# Mutating a nanobody against a Hyphomicrobium DUF3617 protein

The starting design is a 118-residue nanobody that rests its CDR3 loop against the strands and neighbouring loops of a DUF3617 family protein from Hyphomicrobium.

Target sequence: MHTAPQKFSRALTALAALTLAAGSAHAAAPSYVGTWASDLAQCKVPQERPEAPLVLQEKRFDQYETHCTFSSAEGAGDEWKVKANCQVEGDAQAYDFTLTVSGDTLTLTDDAGSQDLLRCR

Starting nanobody: EVQLVESGGGLVQPGGSLTLSCAASGFTVSPYLMAWYRQAPGKKRELVAGVTSGGSTKYMDSVKGRFTISRDNAKNSVYLQMNSLRAEDTAVYYCAAALTKLAITEYWGQGTLVTVSS

Residues are numbered sequentially along each chain, not by an antibody scheme. In CDR3, L102 and I104 cover a hydrophobic patch formed by target L54, F61, Y95 and F97, while K101 makes a salt bridge with target D111. From the framework, R45 and W108 lean on target P50, and K44 pairs with target E65. All structures and binding changes here are computed predictions, unconfirmed by measurement.

## T100→Y

Binder T100 nestles among target L108, D110, S114 and Q115. Does the T100→Y variant outperform the starting design?

No, it is predicted to underperform. The model finds no reliable placement for it, and a tyrosine ring may be too large for this niche.

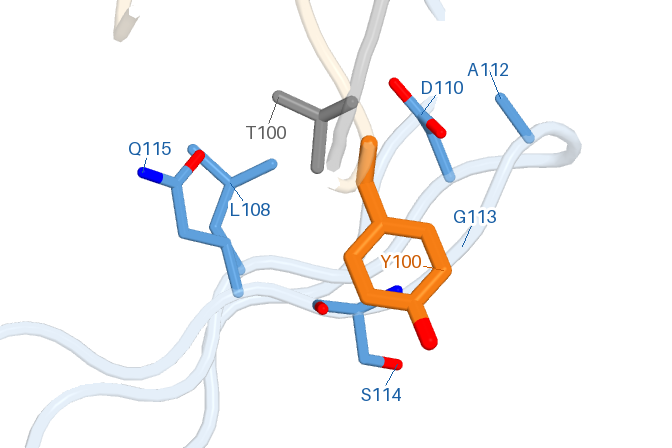
T100→Y overlaid on the earlier pose, with the old side chain gray, the new one orange and target residues, including L108, D110 and Q115, blue. Only one of the repeated predictions is pictured each time, with dashes for its possible hydrogen bonds; the description keeps to bonds found in a majority of the models.

## L99→V, T100→S and L102→R

Binder L99 and T100 both touch target S114 and Q115, and L102 lies against target F61, Y95 and F97. How does a variant with L99→V, T100→S and L102→R bind compared with the start?

It is expected to bind more weakly, and its pose is uncertain. Placing a charge among aromatic rings is a plausible cost, though none of the mutations is isolated.

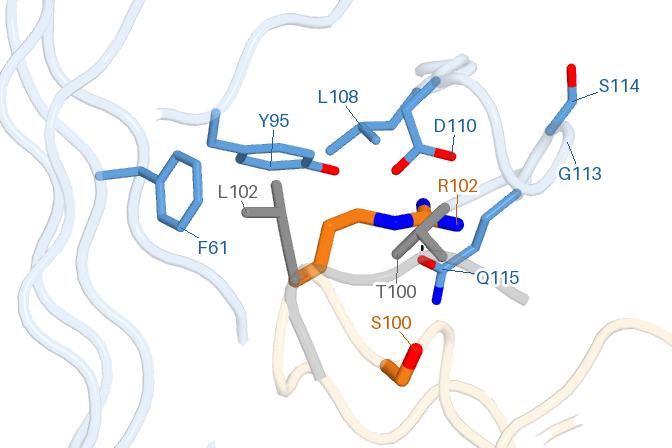
L102→R and T100→S beside target F61, Y95, L108 and Q115.

## L99→F

Binder L99 rests on the target strand at S114 and Q115. Does L99→F do anything to binding?

Yes, it weakens predicted binding. No dependable pose emerges, so a poor fit for the rigid ring is only a guess.

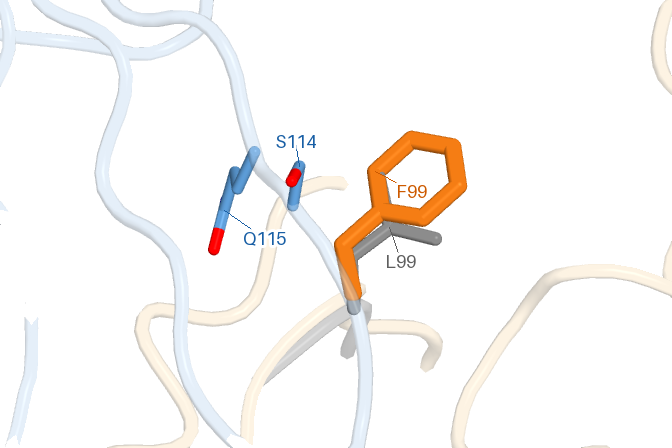
L99→F beside target S114 and Q115.

## S53→G, L99→V and A103→D

S53 in CDR2 has no lasting contact, L99 meets target S114 and Q115, and A103 grazes target Q63. Would S53→G, L99→V and A103→D leave the nanobody binding any differently?

Yes, more weakly in the prediction, so the starting design remains the current lead. The pose is unresolved, but a shorter side chain at 99 or a charge near the hydrophobic patch could be responsible.

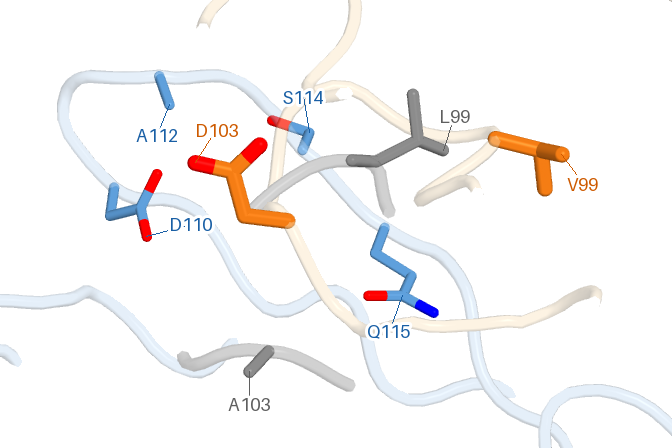
L99→V and A103→D overlaid on the earlier pose, with target D110, A112, S114 and Q115.

## T105→N

T105 in CDR3 makes no persistent contact with the target. Where does the T105→N variant land relative to the current lead?

It lands above it in predicted binding and becomes the current lead. N105 has no persistent contact either, so its contacts do not explain the gain; an effect on loop shape is possible.

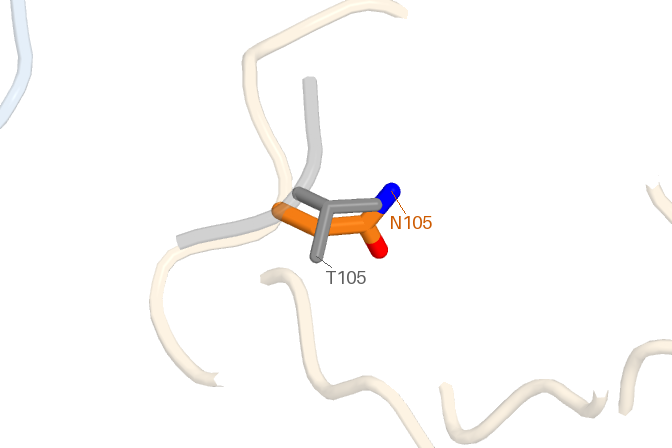
T105→N, with no target residue near enough to draw.

## K58→H, L99→Q and A103→V

In the current lead, K58 of CDR2 hydrogen-bonds to target Q93, while L99 and A103 touch target Q115. Does a variant with K58→H, L99→Q and A103→V outperform it?

No, it is computed to underperform. Q99 still meets target Q115, but H58 loses the hydrogen bond and V103 only brushes target Q63 and T66. Either lost contact could matter.

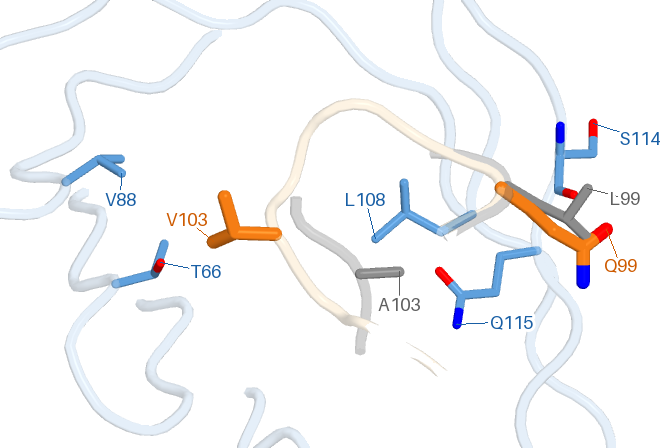
L99→Q and A103→V with target T66, V88 and Q115.

## L99→F alongside N105

With N105 in place, binder L99 lies against target Q115. How does the L99→F variant bind compared with the current lead?

It is predicted to bind far more weakly, with no trustworthy pose. Phenylalanine alone seems to suit neither version of the loop, both of which have threonine at 100.

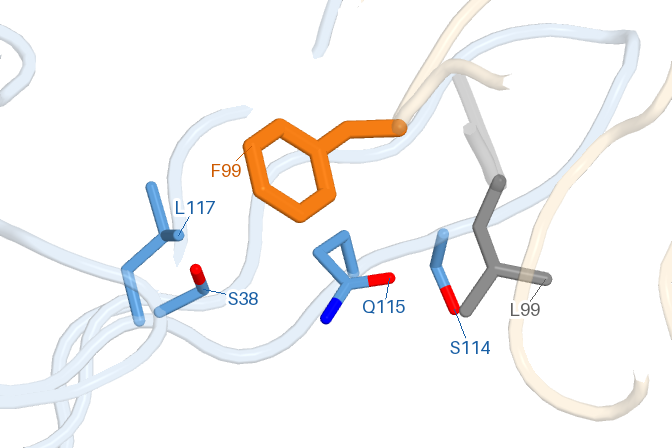
L99→F with target S38, S114, Q115 and L117.

## T100→H

Binder T100 sits against target L108, D110 and S114 and hydrogen-bonds to Q115. Does T100→H affect binding at all?

Yes, it greatly weakens modelled binding and leaves the placement uncertain. As with tyrosine, a ring may not fit the space threonine occupies.

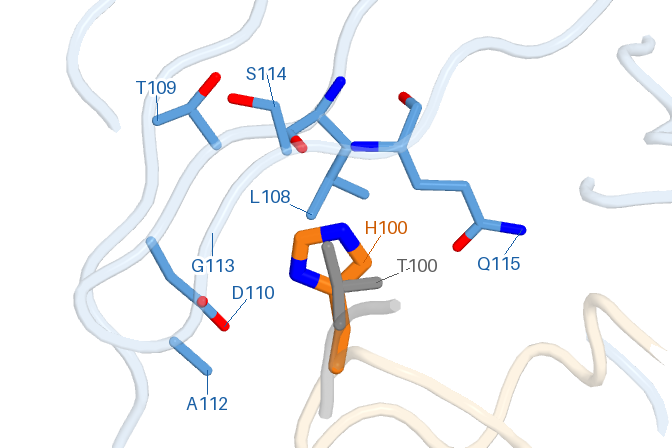
T100→H among target L108, D110, S114 and Q115.

## T100→I, K101→Q and L102→F

Binder T100 hydrogen-bonds to target Q115, K101 pairs with target D111, and L102 covers the aromatic patch. Would T100→I, K101→Q and L102→F make the nanobody bind differently?

Yes, it is expected to bind much more weakly, and no clear pose results. Isoleucine lacks the hydroxyl, glutamine lacks the charge and phenylalanine adds bulk, so any of the three could contribute.

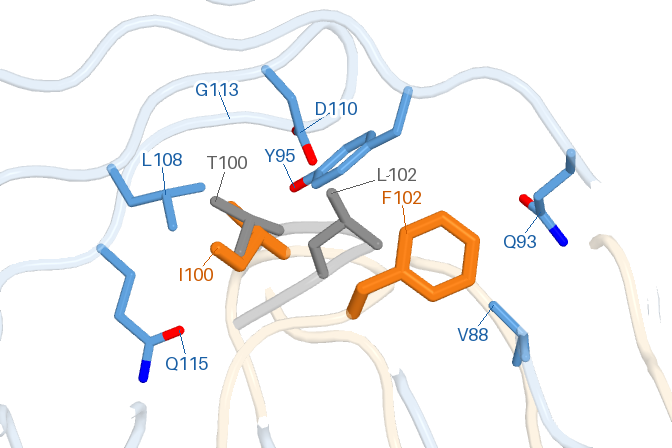
T100→I and L102→F with target V88, Y95, L108 and Q115.

## L99→N

Binder L99 presents a nonpolar surface to target Q115. Where does the L99→N variant land relative to the current lead?

It lands far below in the prediction, without a settled pose. Asparagine is close to leucine in size but polar, which suggests that nonpolar packing matters here.

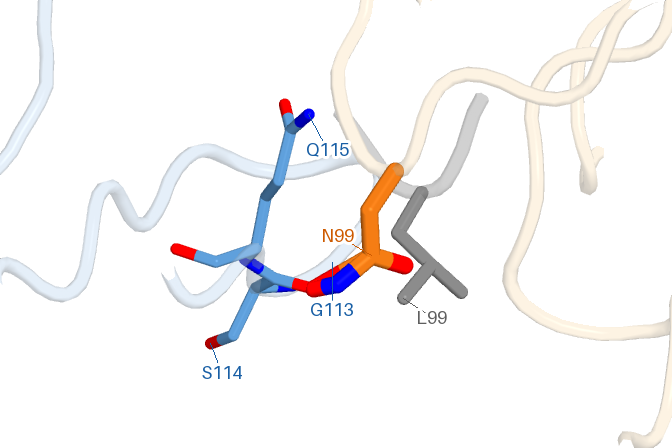
L99→N beside target G113, S114 and Q115.

## L99→F, T100→N and E106→L

Binder L99 touches target Q115, T100 fills the niche beside it, and E106 only skims that glutamine. Does a variant with L99→F, T100→N and E106→L outperform the current lead?

Yes, it outperforms by a wide predicted margin, and all three mutations are carried forward. F99 rests on target Q115, N100 hydrogen-bonds to it, and L106 lightly touches target S38 and Q42.

The nanobody also shifts. Binder Y37 gains contact with target P50, L102 with target Q93 and I104 with target T66, while K101 leaves target A112 and L102 leaves target F61 and F97. Since L99→F alone is unfavourable, its companions probably allow an arrangement that accommodates the ring, but no single mutation can take the credit.

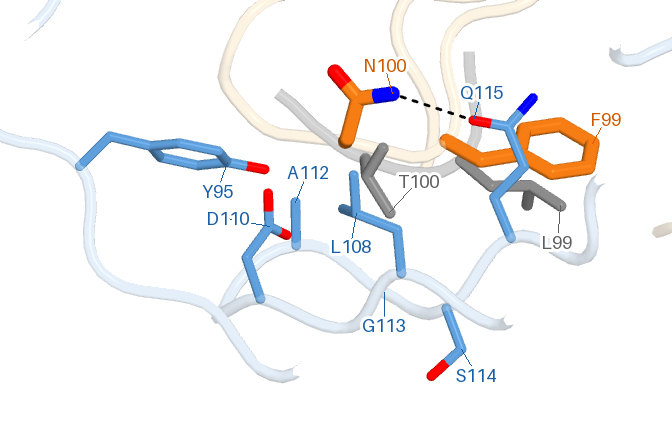
T100→N and L99→F with target Y95, L108, D110 and Q115.

## N105→F

Binder N105 now lies against target L117 and makes backbone hydrogen bonds with target S38 and Q115. How does the N105→F variant bind compared with the current lead?

Its computed binding is far weaker. The pose moves, and F105 merely grazes target P50 and Q63. Despite some new contacts elsewhere, N100 and K101 lose their hydrogen bonds to target Q115 and D110, respectively. The ring probably pushes the loop out of position.

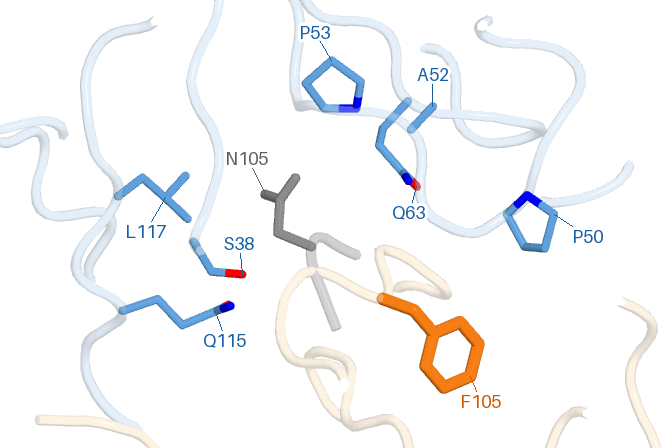
N105→F with target S38, P50, Q63, Q115 and L117.

## Y32→P

Y32 in CDR1 just reaches target A112. Does Y32→P do anything to binding?

Yes, it strengthens predicted binding, and this variant becomes the current lead. P32 settles against target A112, although binder N105 loses its backbone hydrogen bond to target S38. Compact, rigid proline may fit this target loop more closely or steady CDR1.

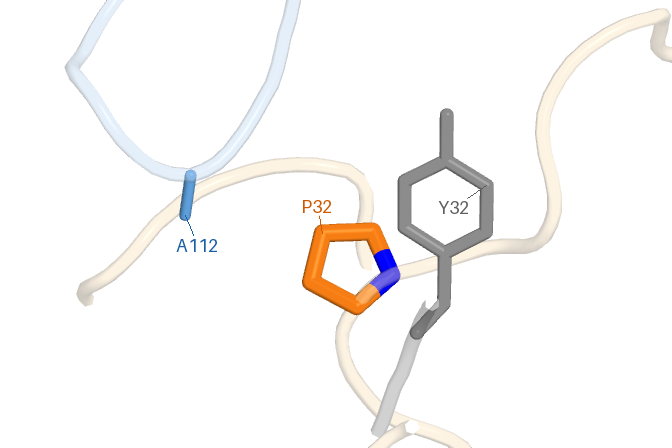
Y32→P beside target A112.

## F99→Y, N100→H and I104→F

Binder F99 and N100 engage target Q115, while I104 sits on target F61 and T66. Would F99→Y, N100→H and I104→F leave the nanobody binding any differently?

Yes, far more weakly according to the model. Yet Y99 adds a backbone hydrogen bond with target S114, H100 still bonds to target Q115, and F104 spreads across the hydrophobic patch. Further along, binder L106, Y107 and W108 lose interactions with target S38, D116 and E51, respectively. The larger side chains may gain local contact at the expense of that stretch.

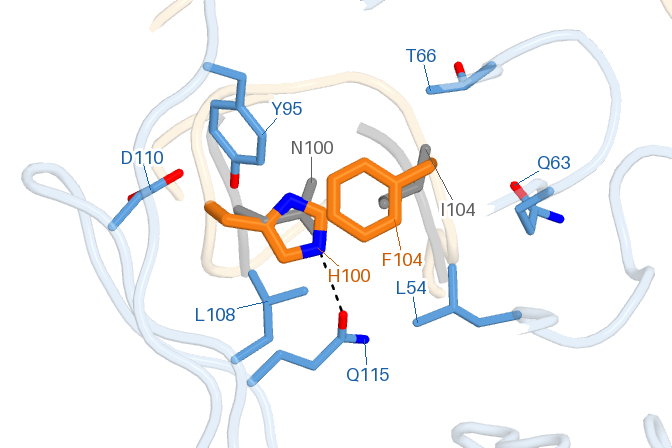
I104→F and N100→H with target L54, T66, Y95, L108 and Q115.

## I104→T

Binder I104 contacts F61 and T66 on the target's strands. Where does the I104→T variant land relative to the current lead?

It is predicted to land below. T104 touches target Q63 and T66 but no longer F61. Losing nonpolar contact with that ring probably outweighs the gains of binder K101 on target Y95 and L102 on target C86 and V88.

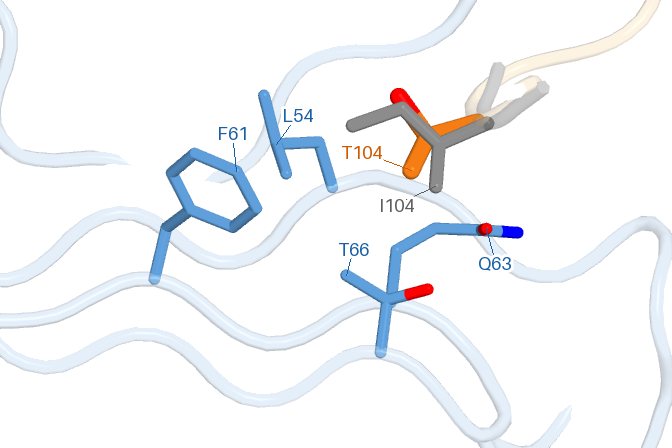
I104→T with target L54, F61, Q63 and T66.

## Y107→N

Binder Y107 lies against target S38 and Q115 and hydrogen-bonds to the backbone of D116. Does the Y107→N variant outperform the current lead?

No, they are predicted to perform alike, and tyrosine stays. N107 only brushes target S38 and Q115, while binder N105 gains contact with target L54. Either that compensates, or the tyrosine's contacts contribute little.

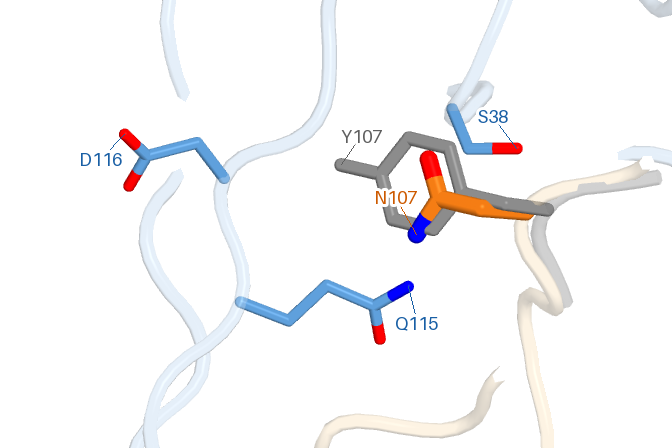
Y107→N beside target S38, Q115 and D116.

## N105→W

Binder N105 touches target L117 and makes a backbone hydrogen bond with target Q115. How does the N105→W variant bind compared with the current lead?

It is expected to bind far more weakly. W105 loses both interactions and scarcely reaches target Q63, and new contacts from binder F99, K101 and L102 apparently cannot compensate. As with phenylalanine, bulk here seems to keep the loop from lying along the target strand.

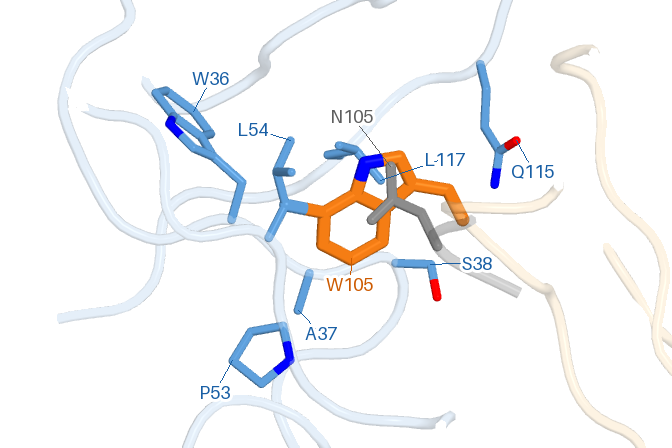
N105→W with target S38, L54, Q115 and L117.

## What this target wants from a binder

The best design carries Y32→P, L99→F, T100→N, T105→N and E106→L. It is predicted to bind far better than the start, with a confidently modelled interface.

Final nanobody: EVQLVESGGGLVQPGGSLTLSCAASGFTVSPPLMAWYRQAPGKKRELVAGVTSGGSTKYMDSVKGRFTISRDNAKNSVYLQMNSLRAEDTAVYYCAAAFNKLAINLYWGQGTLVTVSS

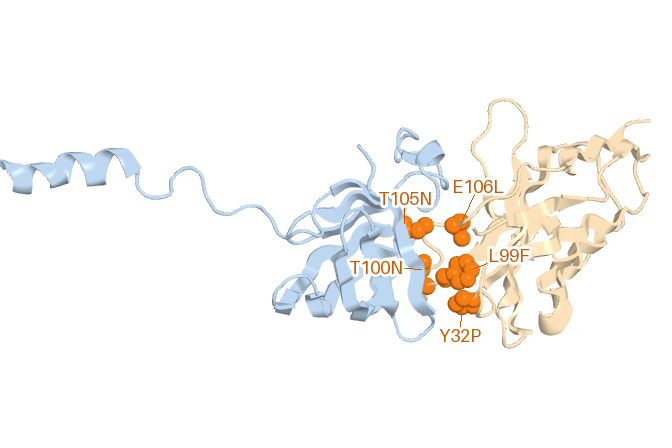
The whole final complex, with the target pale blue, the binder pale orange and side chains that differ from the start as orange spheres.

The predictions favour a CDR3 gathered around target Q115, which binder F99, N100, N105 and Y107 all touch. They favour a nonpolar side chain at 99 and compact polar ones at 100 and 105. F99 is favoured only in the company of N100 and L106, so these three are best kept together. Position 107 tolerates asparagine as well as tyrosine.

Around that core, the preferred design keeps a positive K101 beside target D111, and medium-sized aliphatic residues at 102 and 104 against target Y95, F61 and T66. Outside CDR3, P32 rests on target A112, while framework R45 and W108 hold target P50 and E51.

The predictions argue against aromatic rings at 100 or 105, asparagine at 99 and threonine at 104. They also caution against adding bulk simply to gain contacts, because a fuller fit at one position may unseat the rest of the loop.